Editing a minibinder against an OB-fold protein

The target is an OB-fold nucleic acid binding domain protein from Luteitalea, possibly just one domain of it. Its site spans several strands and adjoining loops, mixing aromatic, aliphatic and polar side chains.

Target sequence: MSRYSRPVLAVLLALGLAGCAMRAKTIADIRNDPGHYDHRQVEVTGRVTSAYSIPLVPYGLYKIDDGSAEITVLSQQRGTPSKGALVKVRGDVRQVANFGVTSVGLHIEEKDRDIVRR

Starting binder, 63 residues: SFLDSLSKEQLKYLEENYPEFIAQYRAANGEDDDDGDGANDPDLEAFFAGIADMLWQEYLAQQ

In silico complex, binder last:
């Protein structure tokens, strides 16, 4: 008989996830105070202004603009949203990503994305 | 610019083995102009340059 499946642990995990998500009003908020958002999960909605993915390589880069500013989103999922698409991106804010001998600055490390109609 | 940082040997390797990679970068910067003035994006430059270096290093390890 196991007594370790407590509802309290499940509730704490759910609250922890909700408590870790930072509410950013705009991309400009993130860019104006990146240290506040660093290593924190955000959810932003913006139009894809550019998108690049390389066949045979599971990395992509795209940029989104919510009207206030533009930010880079780095994906390890195959493909990117199309340029012009309105997307909701959930991911962690990071101030550096290393690509071997080069690095990308402030970006969102994508965990999930949804194509938003219109 | 990313393309200016490549040796002739590196560029030849990438064009022969990853032609869509080079084509995407060139399309992002317009024509075959390595100037990049109209689309100069340091994140894009770092992304392409880093990936190209990783591909080149993998190729060298297989020689």
């Amino acid at each position: 008989m196991s007594r370790y499946s407590r509802p309290v642990l499940a509730v704490l995990l759910a609250l922890g996830l909700a408590g870790c998500a930072m509410r950013a009003k705009t991309i400009a908020d993130i860019r104006n105070d990146p240290g506040h958002y660093d290593h924190r999960q955000v959810e932003v909605t913006g139009r894809v202004t550019s998108a690049y993915s390389i066949p045979l390589v599971p990395y992509g880069l795209y940029k989104i603009d919510d009207g206030s500013a533009e930010i880079t989103v780095l994906s390890q999922q195959r493909g990117t949203p199309s340029k012009g698409a309105l997307v909701k991106v959930r991911g962690d804010v990071r101030q550096v990503a290393n690509f071997g001998v080069t690095s990308v600055g402030l970006h969102i490390e994508e965990k999930d994305r949804d194509i938003v109609r219109r | 610019s990313f393309l200016d940082s490549l040796s002739k040997e590196q560029l030849k390797y990438l064009e022969e083995n990853y032609p869509e990679f080079i084509a995407q970068y060139r399309a992002a910067n317009g024509e075959d102009d390595d100037d990049g003035d109209g689309a100069n994006d340091p994140d894009l430059e770092a992304f392409f340059a880093g990936i190209a270096d990783m591909l080149w290093q993998e190729y060298l390890a297989q020689q």

The binder meets the site through its second and third helices and the loop between them. All structures and changes in binding here are computed, not measured. Each candidate carries edits to the best binder so far, called the incumbent, and is compared with it.

Candidate 1. Would you expect E20D/D43A/A46Q/G50L to loosen the binder's hold? Prediction: Yes, greatly, so the starting design stays. Binder Asp43 forms a salt bridge with target Lys63 and a hydrogen bond with target Thr72, neither of which an alanine side chain can supply. That loss may contribute, but no reliable bound structure emerges, and the four edits cannot be separated.

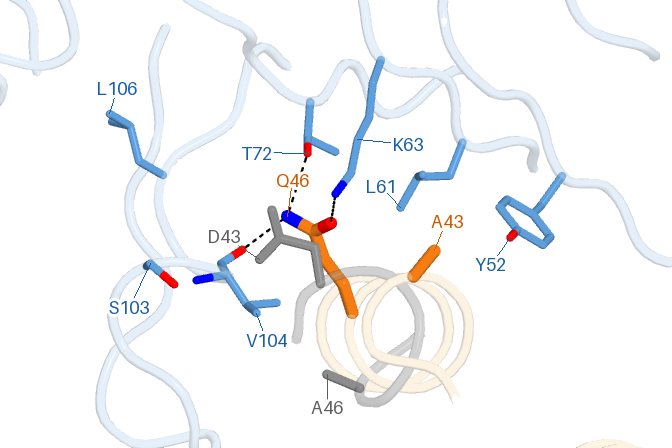
A46Q/D43A near target Lys63, Thr72 and Val104, with old side chains gray, new ones orange and target residues blue. These views use one predicted model apiece and draw its polar contacts as dashes; only those that persist from model to model count as bonds in the text.

Candidate 2. Does E20A/Q24M/A46E/L55G reduce affinity for the target? Prediction: Yes, affinity seems to fall sharply. Methionine cannot replace the hydrogen bond from binder Gln24 to the backbone of target Ser53, and glycine may destabilize the third helix. Both explanations are tentative, since the binder's placement is uncertain.

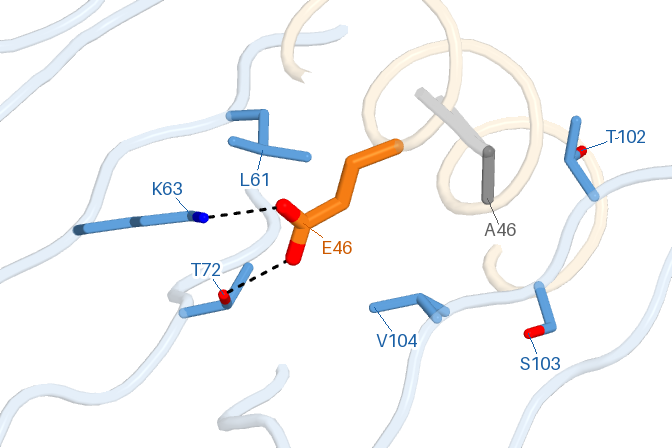
A46E with target Thr102, Ser103 and Val104.

Candidate 3. Which label fits A46I: beneficial, detrimental, or neutral? Prediction: Detrimental. The backbone of binder Ala46 hydrogen-bonds to target Thr102. A bulky, branched isoleucine may hinder that close approach, though there is no dependable model of the new complex.

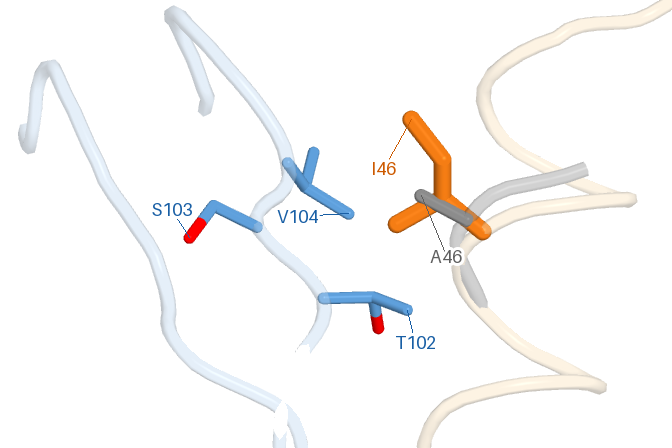
A46I beside target Thr102, Ser103 and Val104.

Candidate 4. Would you expect D41E to loosen the hold? Prediction: Yes, it loosens. Asp41 in the binder's loop pairs with target Lys63, whereas glutamate finds no lasting partner. The charge is unchanged, so side-chain length probably matters here.

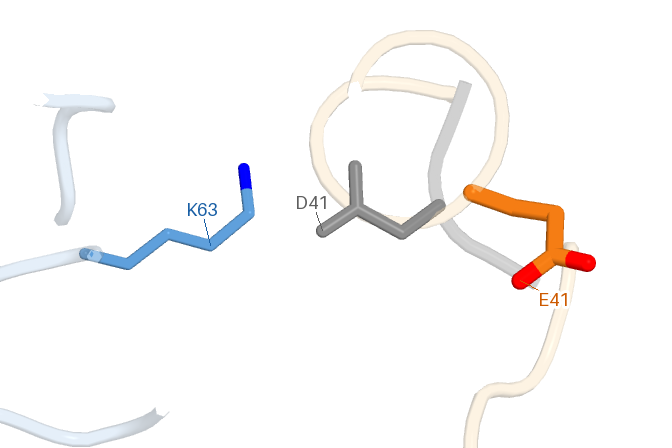
D41E and target Lys63.

Candidate 5. Does D43Y reduce affinity? Prediction: Yes, it seems to drop steeply. Binder Asp43 sits against target Val104 while bonding to Lys63 and Thr72. A large aromatic ring plausibly fits this polar spot poorly, although the new contacts cannot be assigned with confidence.

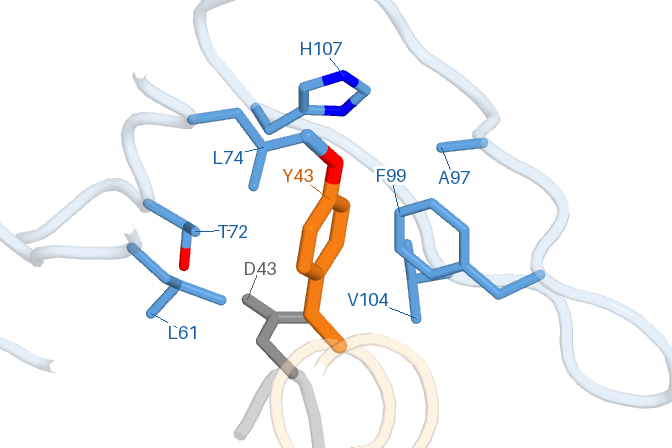
D43Y among target Leu61, Thr72, Leu74 and Val104.

Candidate 6. Is F21V/D43S/A49N/G50M beneficial, detrimental, or neutral? Prediction: Detrimental. The binder gives up a ring against target Ile54 and a charge beside target Lys63, and adds bulk where its Gly50 approaches target Thr102. With no trustworthy bound arrangement, the cause remains open.

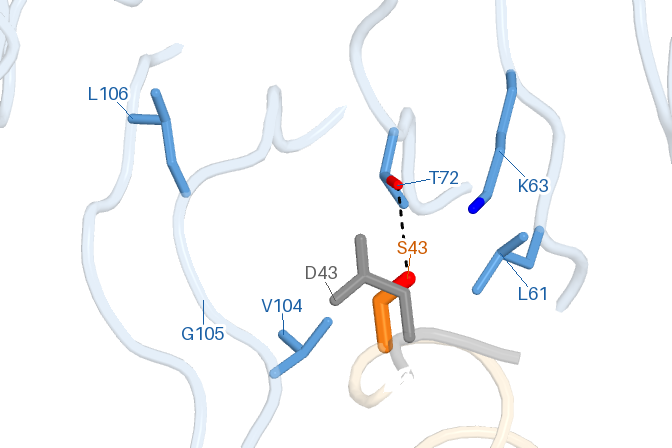
D43S with target Lys63, Thr72, Gly105 and Leu106.

Candidate 7. Would you expect L44V to loosen the hold? Prediction: No, it tightens, and this candidate becomes the incumbent. Both side chains rest on target Tyr52. The smaller valine may fit more comfortably, but the contacts do not explain the gain: the only addition puts binder Asp41 near the like-charged target Glu70.

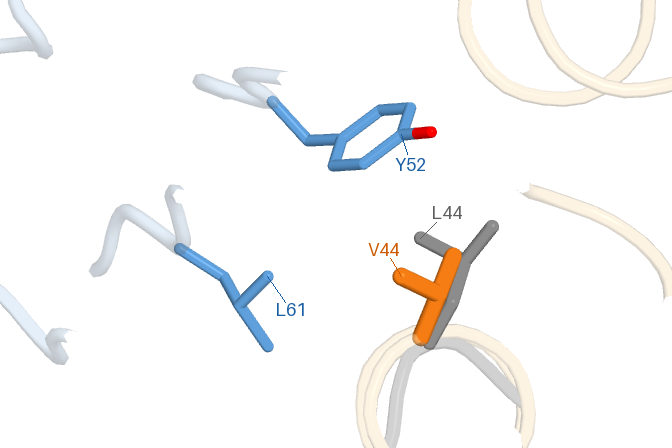
L44V beside target Tyr52 and Leu61.

Candidate 8. Does I51M reduce affinity? Prediction: No, affinity seems steady, and the incumbent keeps Ile51. Methionine still touches target Ile54 and Tyr59 while trading Val57 for Phe99. This hydrophobic patch apparently accepts either shape.

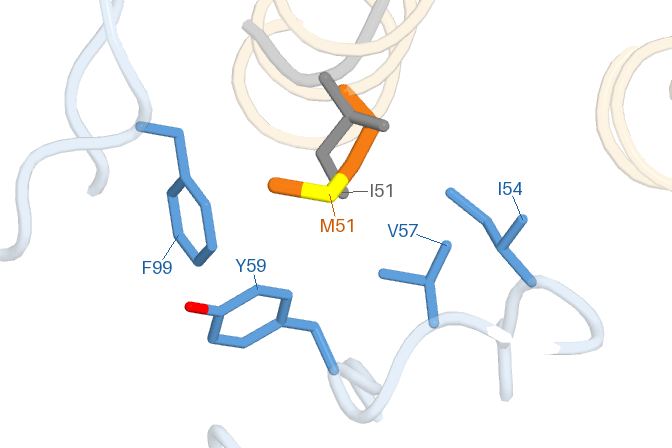
I51M among target Ile54, Val57, Tyr59 and Phe99.

Candidate 9. Which label fits Q24S/V44Y/A49Y/D53F: beneficial, detrimental, or neutral? Prediction: Strongly detrimental. Binder Tyr44 adds a hydrogen bond to target Ser50 and reaches Leu61 and Lys63, while binder Tyr49 covers target Val101 and Thr102. Binder position 24 loses its bond to target Ser53. That loss, or crowding at 44, may outweigh the added contacts.

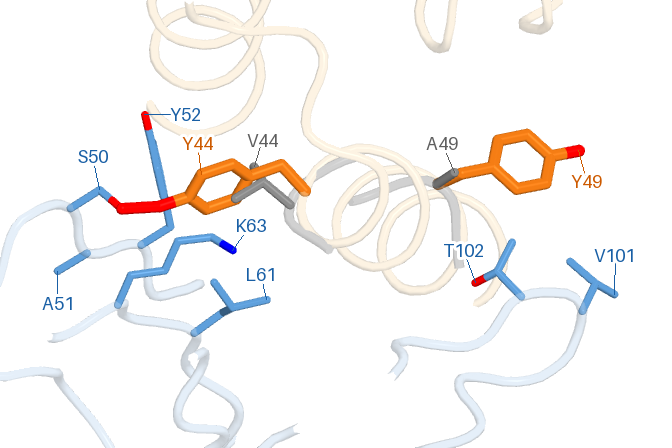
V44Y/A49Y with target Ser50, Tyr52, Val101 and Thr102.

Candidate 10. Would you expect E15Y/F21Q/Q24E/Y25F to loosen the hold? Prediction: Yes, it loosens. Binder Gln21 sets a polar group against hydrophobic target Ile54, and binder Glu24 only grazes the target, losing the bond to its Ser53 backbone. Either could be costly. Binder positions 15 and 25 stay off the interface.

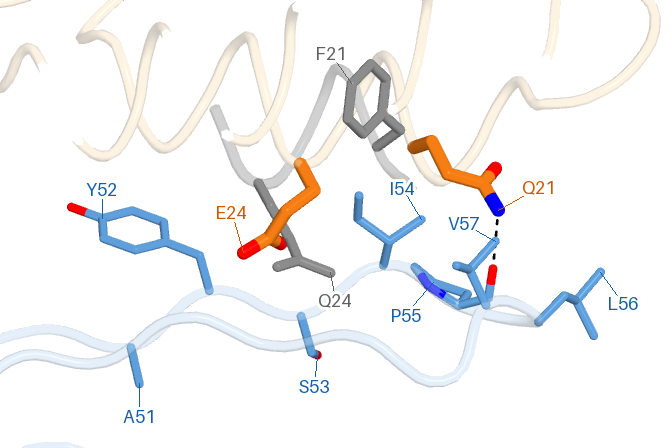
Q24E/F21Q near target Tyr52, Ser53 and Ile54.

Candidate 11. Does R26K/V44F/E45D/G50A reduce affinity? Prediction: Yes, it seems to decrease greatly. Binder Phe44 still meets target Tyr52, but binder Ala50 lacks glycine's backbone bond to target Thr102. It touches target Phe99 instead, which binder Phe47 no longer reaches. Extra bulk at 44 or 50 may displace the helix.

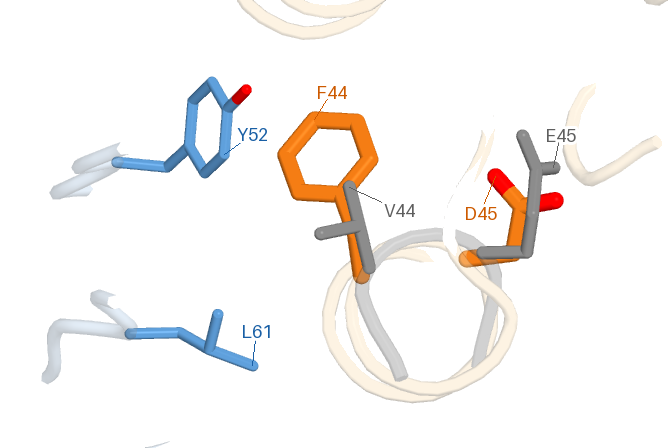
V44F/E45D with target Tyr52 and Leu61.

Candidate 12. Is F21L/A28M/V44L/M54A beneficial, detrimental, or neutral? Prediction: Detrimental. Restoring binder Leu44, here against target Tyr52 and Leu61, reverses the earlier favorable edit and probably contributes. Binder Met28 also only brushes target Tyr52, where alanine sits snugly, and binder Ala54 loses a faint contact with target Phe99.

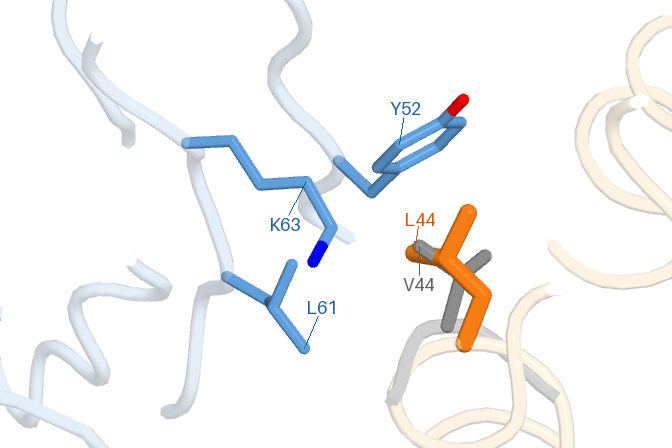
V44L near target Tyr52, Leu61 and Lys63.

Candidate 13. Would you expect F21L/D41V/F48L/A49F to loosen the hold? Prediction: No, the hold is about the same, and the incumbent stays. Both salt bridges to target Lys63 disappear, and binder position 48 leaves target Tyr52. New packing, including binder Phe49 against target Val101 and Thr102, may compensate.

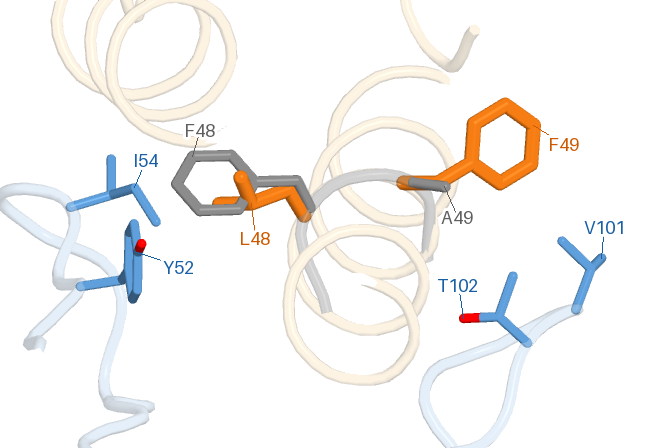
A49F/F48L with target Tyr52, Ile54, Val101 and Thr102.

Candidate 14. Does Q24H/A28H/V44I/D53Y reduce affinity? Prediction: Yes, it seems to decrease. Binder His24 keeps the bond to target Ser53, His28 adds one to target Tyr52, Ile44 extends to target Leu61, and Tyr53 reaches target Gly100. These richer contacts leave the decline unexplained.

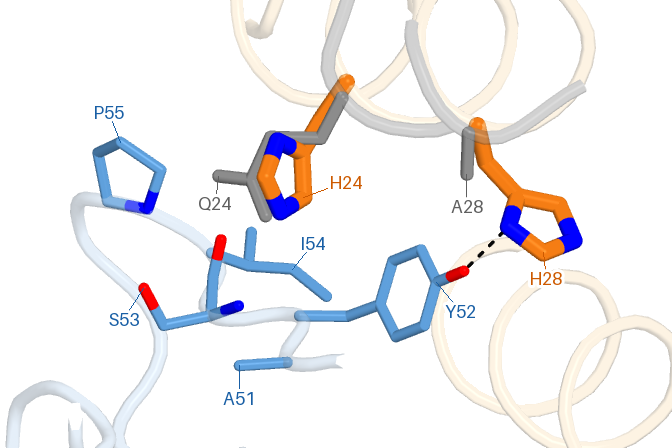
Q24H/A28H beside target Tyr52 and Ser53.

Candidate 15. Which label fits A49Y: beneficial, detrimental, or neutral? Prediction: Neutral, so it is not kept. Alanine skims target Thr102, whereas tyrosine lies against both Val101 and Thr102. Covering this surface seems to earn little, which suggests that the other edits drive the drop in candidate 9.

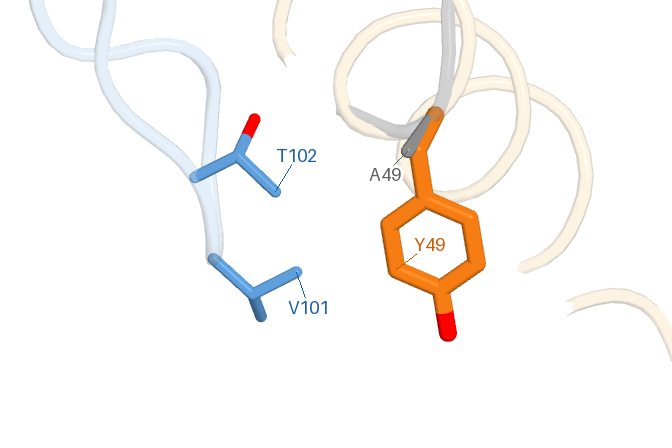
A49Y with target Val101 and Thr102.

Candidate 16. Would you expect F2M/D43N/A49G/L55Y to loosen the hold? Prediction: No, it tightens, and all four edits carry forward. Binder Asn43 gives up the salt bridge to target Lys63, keeps the Thr72 hydrogen bond, and adds bonds to the target backbone at Gly105 and Leu106. Unlike aspartate, its amide can donate as well as accept hydrogen bonds, which may suit this spot. However, binder Tyr55 also gains target Val57, and binder Phe47 gains target Tyr52 and Leu74, so no edit can claim the credit alone.

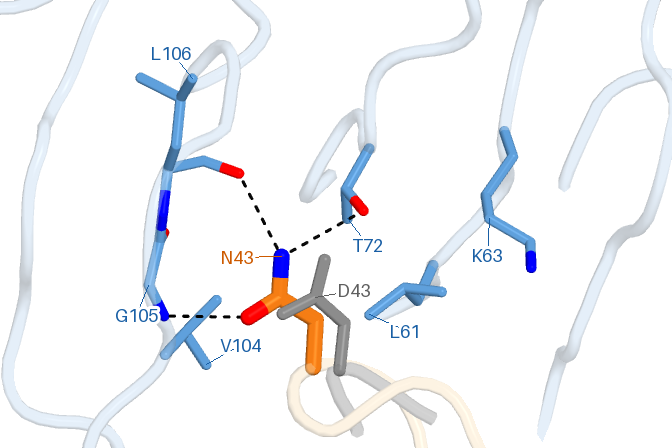
D43N among target Lys63, Thr72, Gly105 and Leu106.

Candidate 17. Does E15K/Q24Y/D33G/D34Q reduce affinity? Prediction: No, affinity seems to increase, making this the incumbent. Binder Tyr24 trades the bond to target Ser53 for packing against Ile54 and Pro55, a nonpolar surface suited to a ring. The other edited residues make no lasting target contact, but in the binder's loop Asp37 now pairs with target Lys83, and the Gly38 backbone bonds to target Tyr52. Ring packing and loop rearrangement may both help.

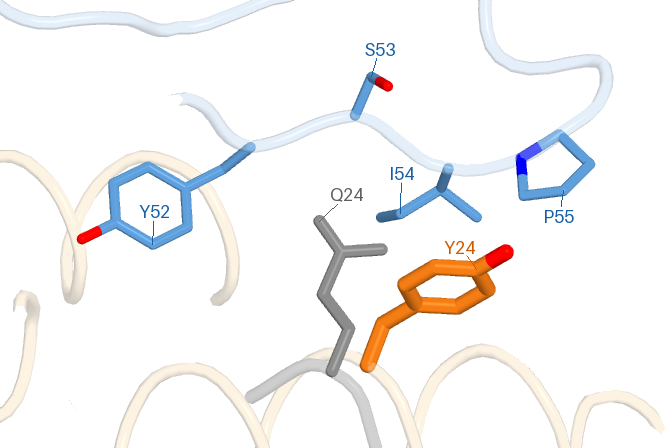
Q24Y near target Ser53, Ile54 and Pro55.

Candidate 18. Is Y24M/N43F/V44L/M54I beneficial, detrimental, or neutral? Prediction: Strongly detrimental. Binder Phe43 touches a broad patch including target Leu61, Leu74 and Phe99, but forfeits asparagine's hydrogen bonds. Binder Ala46 loses its bond to target Thr102, and Met24 leaves target Ile54 and Pro55. The resemblance to D43Y casts suspicion on the ring at 43 without isolating it.

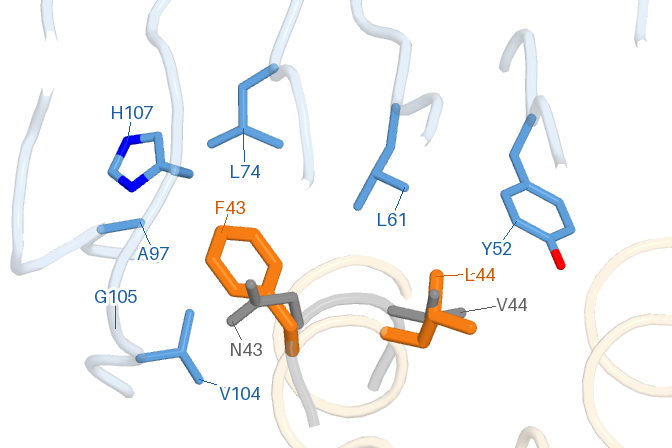
N43F/V44L with target Tyr52, Leu61, Leu74 and Val104.

Candidate 19. Would you expect F21I/Y24I/F47Y/F48V to loosen the hold? Prediction: Yes, greatly. Three binder rings around target Ile54 become smaller branched side chains, and the loop's links to target Lys83 and Tyr52 vanish. Binder Tyr47 bonds to the backbone of target Tyr59 but leaves Tyr52 and Leu74. Lost aromatic packing is one plausible cause.

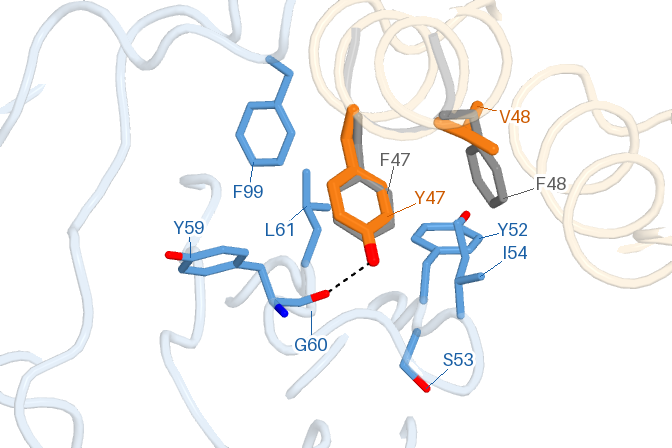
F47Y/F48V among target Tyr52, Ile54, Tyr59 and Phe99.

The best design is candidate 17, predicted to bind far better than the start. It carries F2M/E15K/Q24Y/D33G/D34Q/D43N/L44V/A49G/L55Y.

Final sequence: SMLDSLSKEQLKYLKENYPEFIAYYRAANGEDGQDGDGANDPNVEAFFGGIADMYWQEYLAQQ

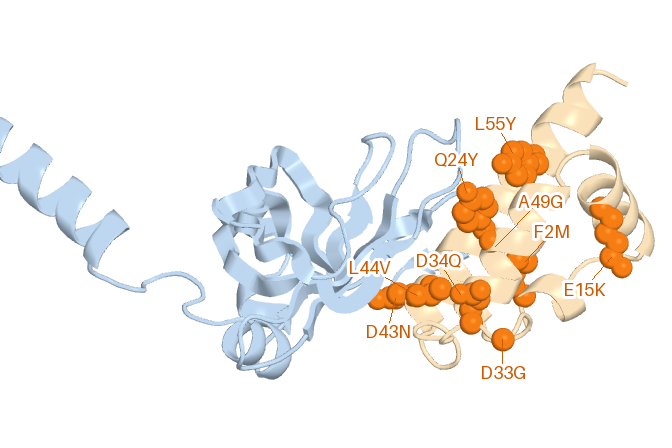
The final complex, with the target pale blue, the binder pale orange and side chains that differ from the start as orange spheres.

For this target, the predictions favor a hydrophobic center: binder Phe47 across target Tyr52, Tyr59, Leu61, Leu74 and Phe99, supported by binder Ile51 (or methionine) and Met54. They also favor aromatic residues at binder positions 21, 24 and 48 around target Ile54, although leucines at 21 and 48 are tolerated in one combination.

Beside that center, they favor compact residues: Asn43 bonding to target Thr72 and the nearby backbone, Val44 on target Tyr52, and Ala46 close to target Thr102. In the binder's loop, Asp37 pairs with target Lys83, and Asp41 suits target Lys63 better than glutamate does, though that bridge is not always required. Support for Asn43 and Tyr24 comes only from grouped edits.

The predictions argue against rings at binder position 43, extra bulk at 44 or 46 and, less certainly, replacing Gly50. A ring at 49 adds contact without improving predicted binding, so fit appears to matter more than the amount of surface touched.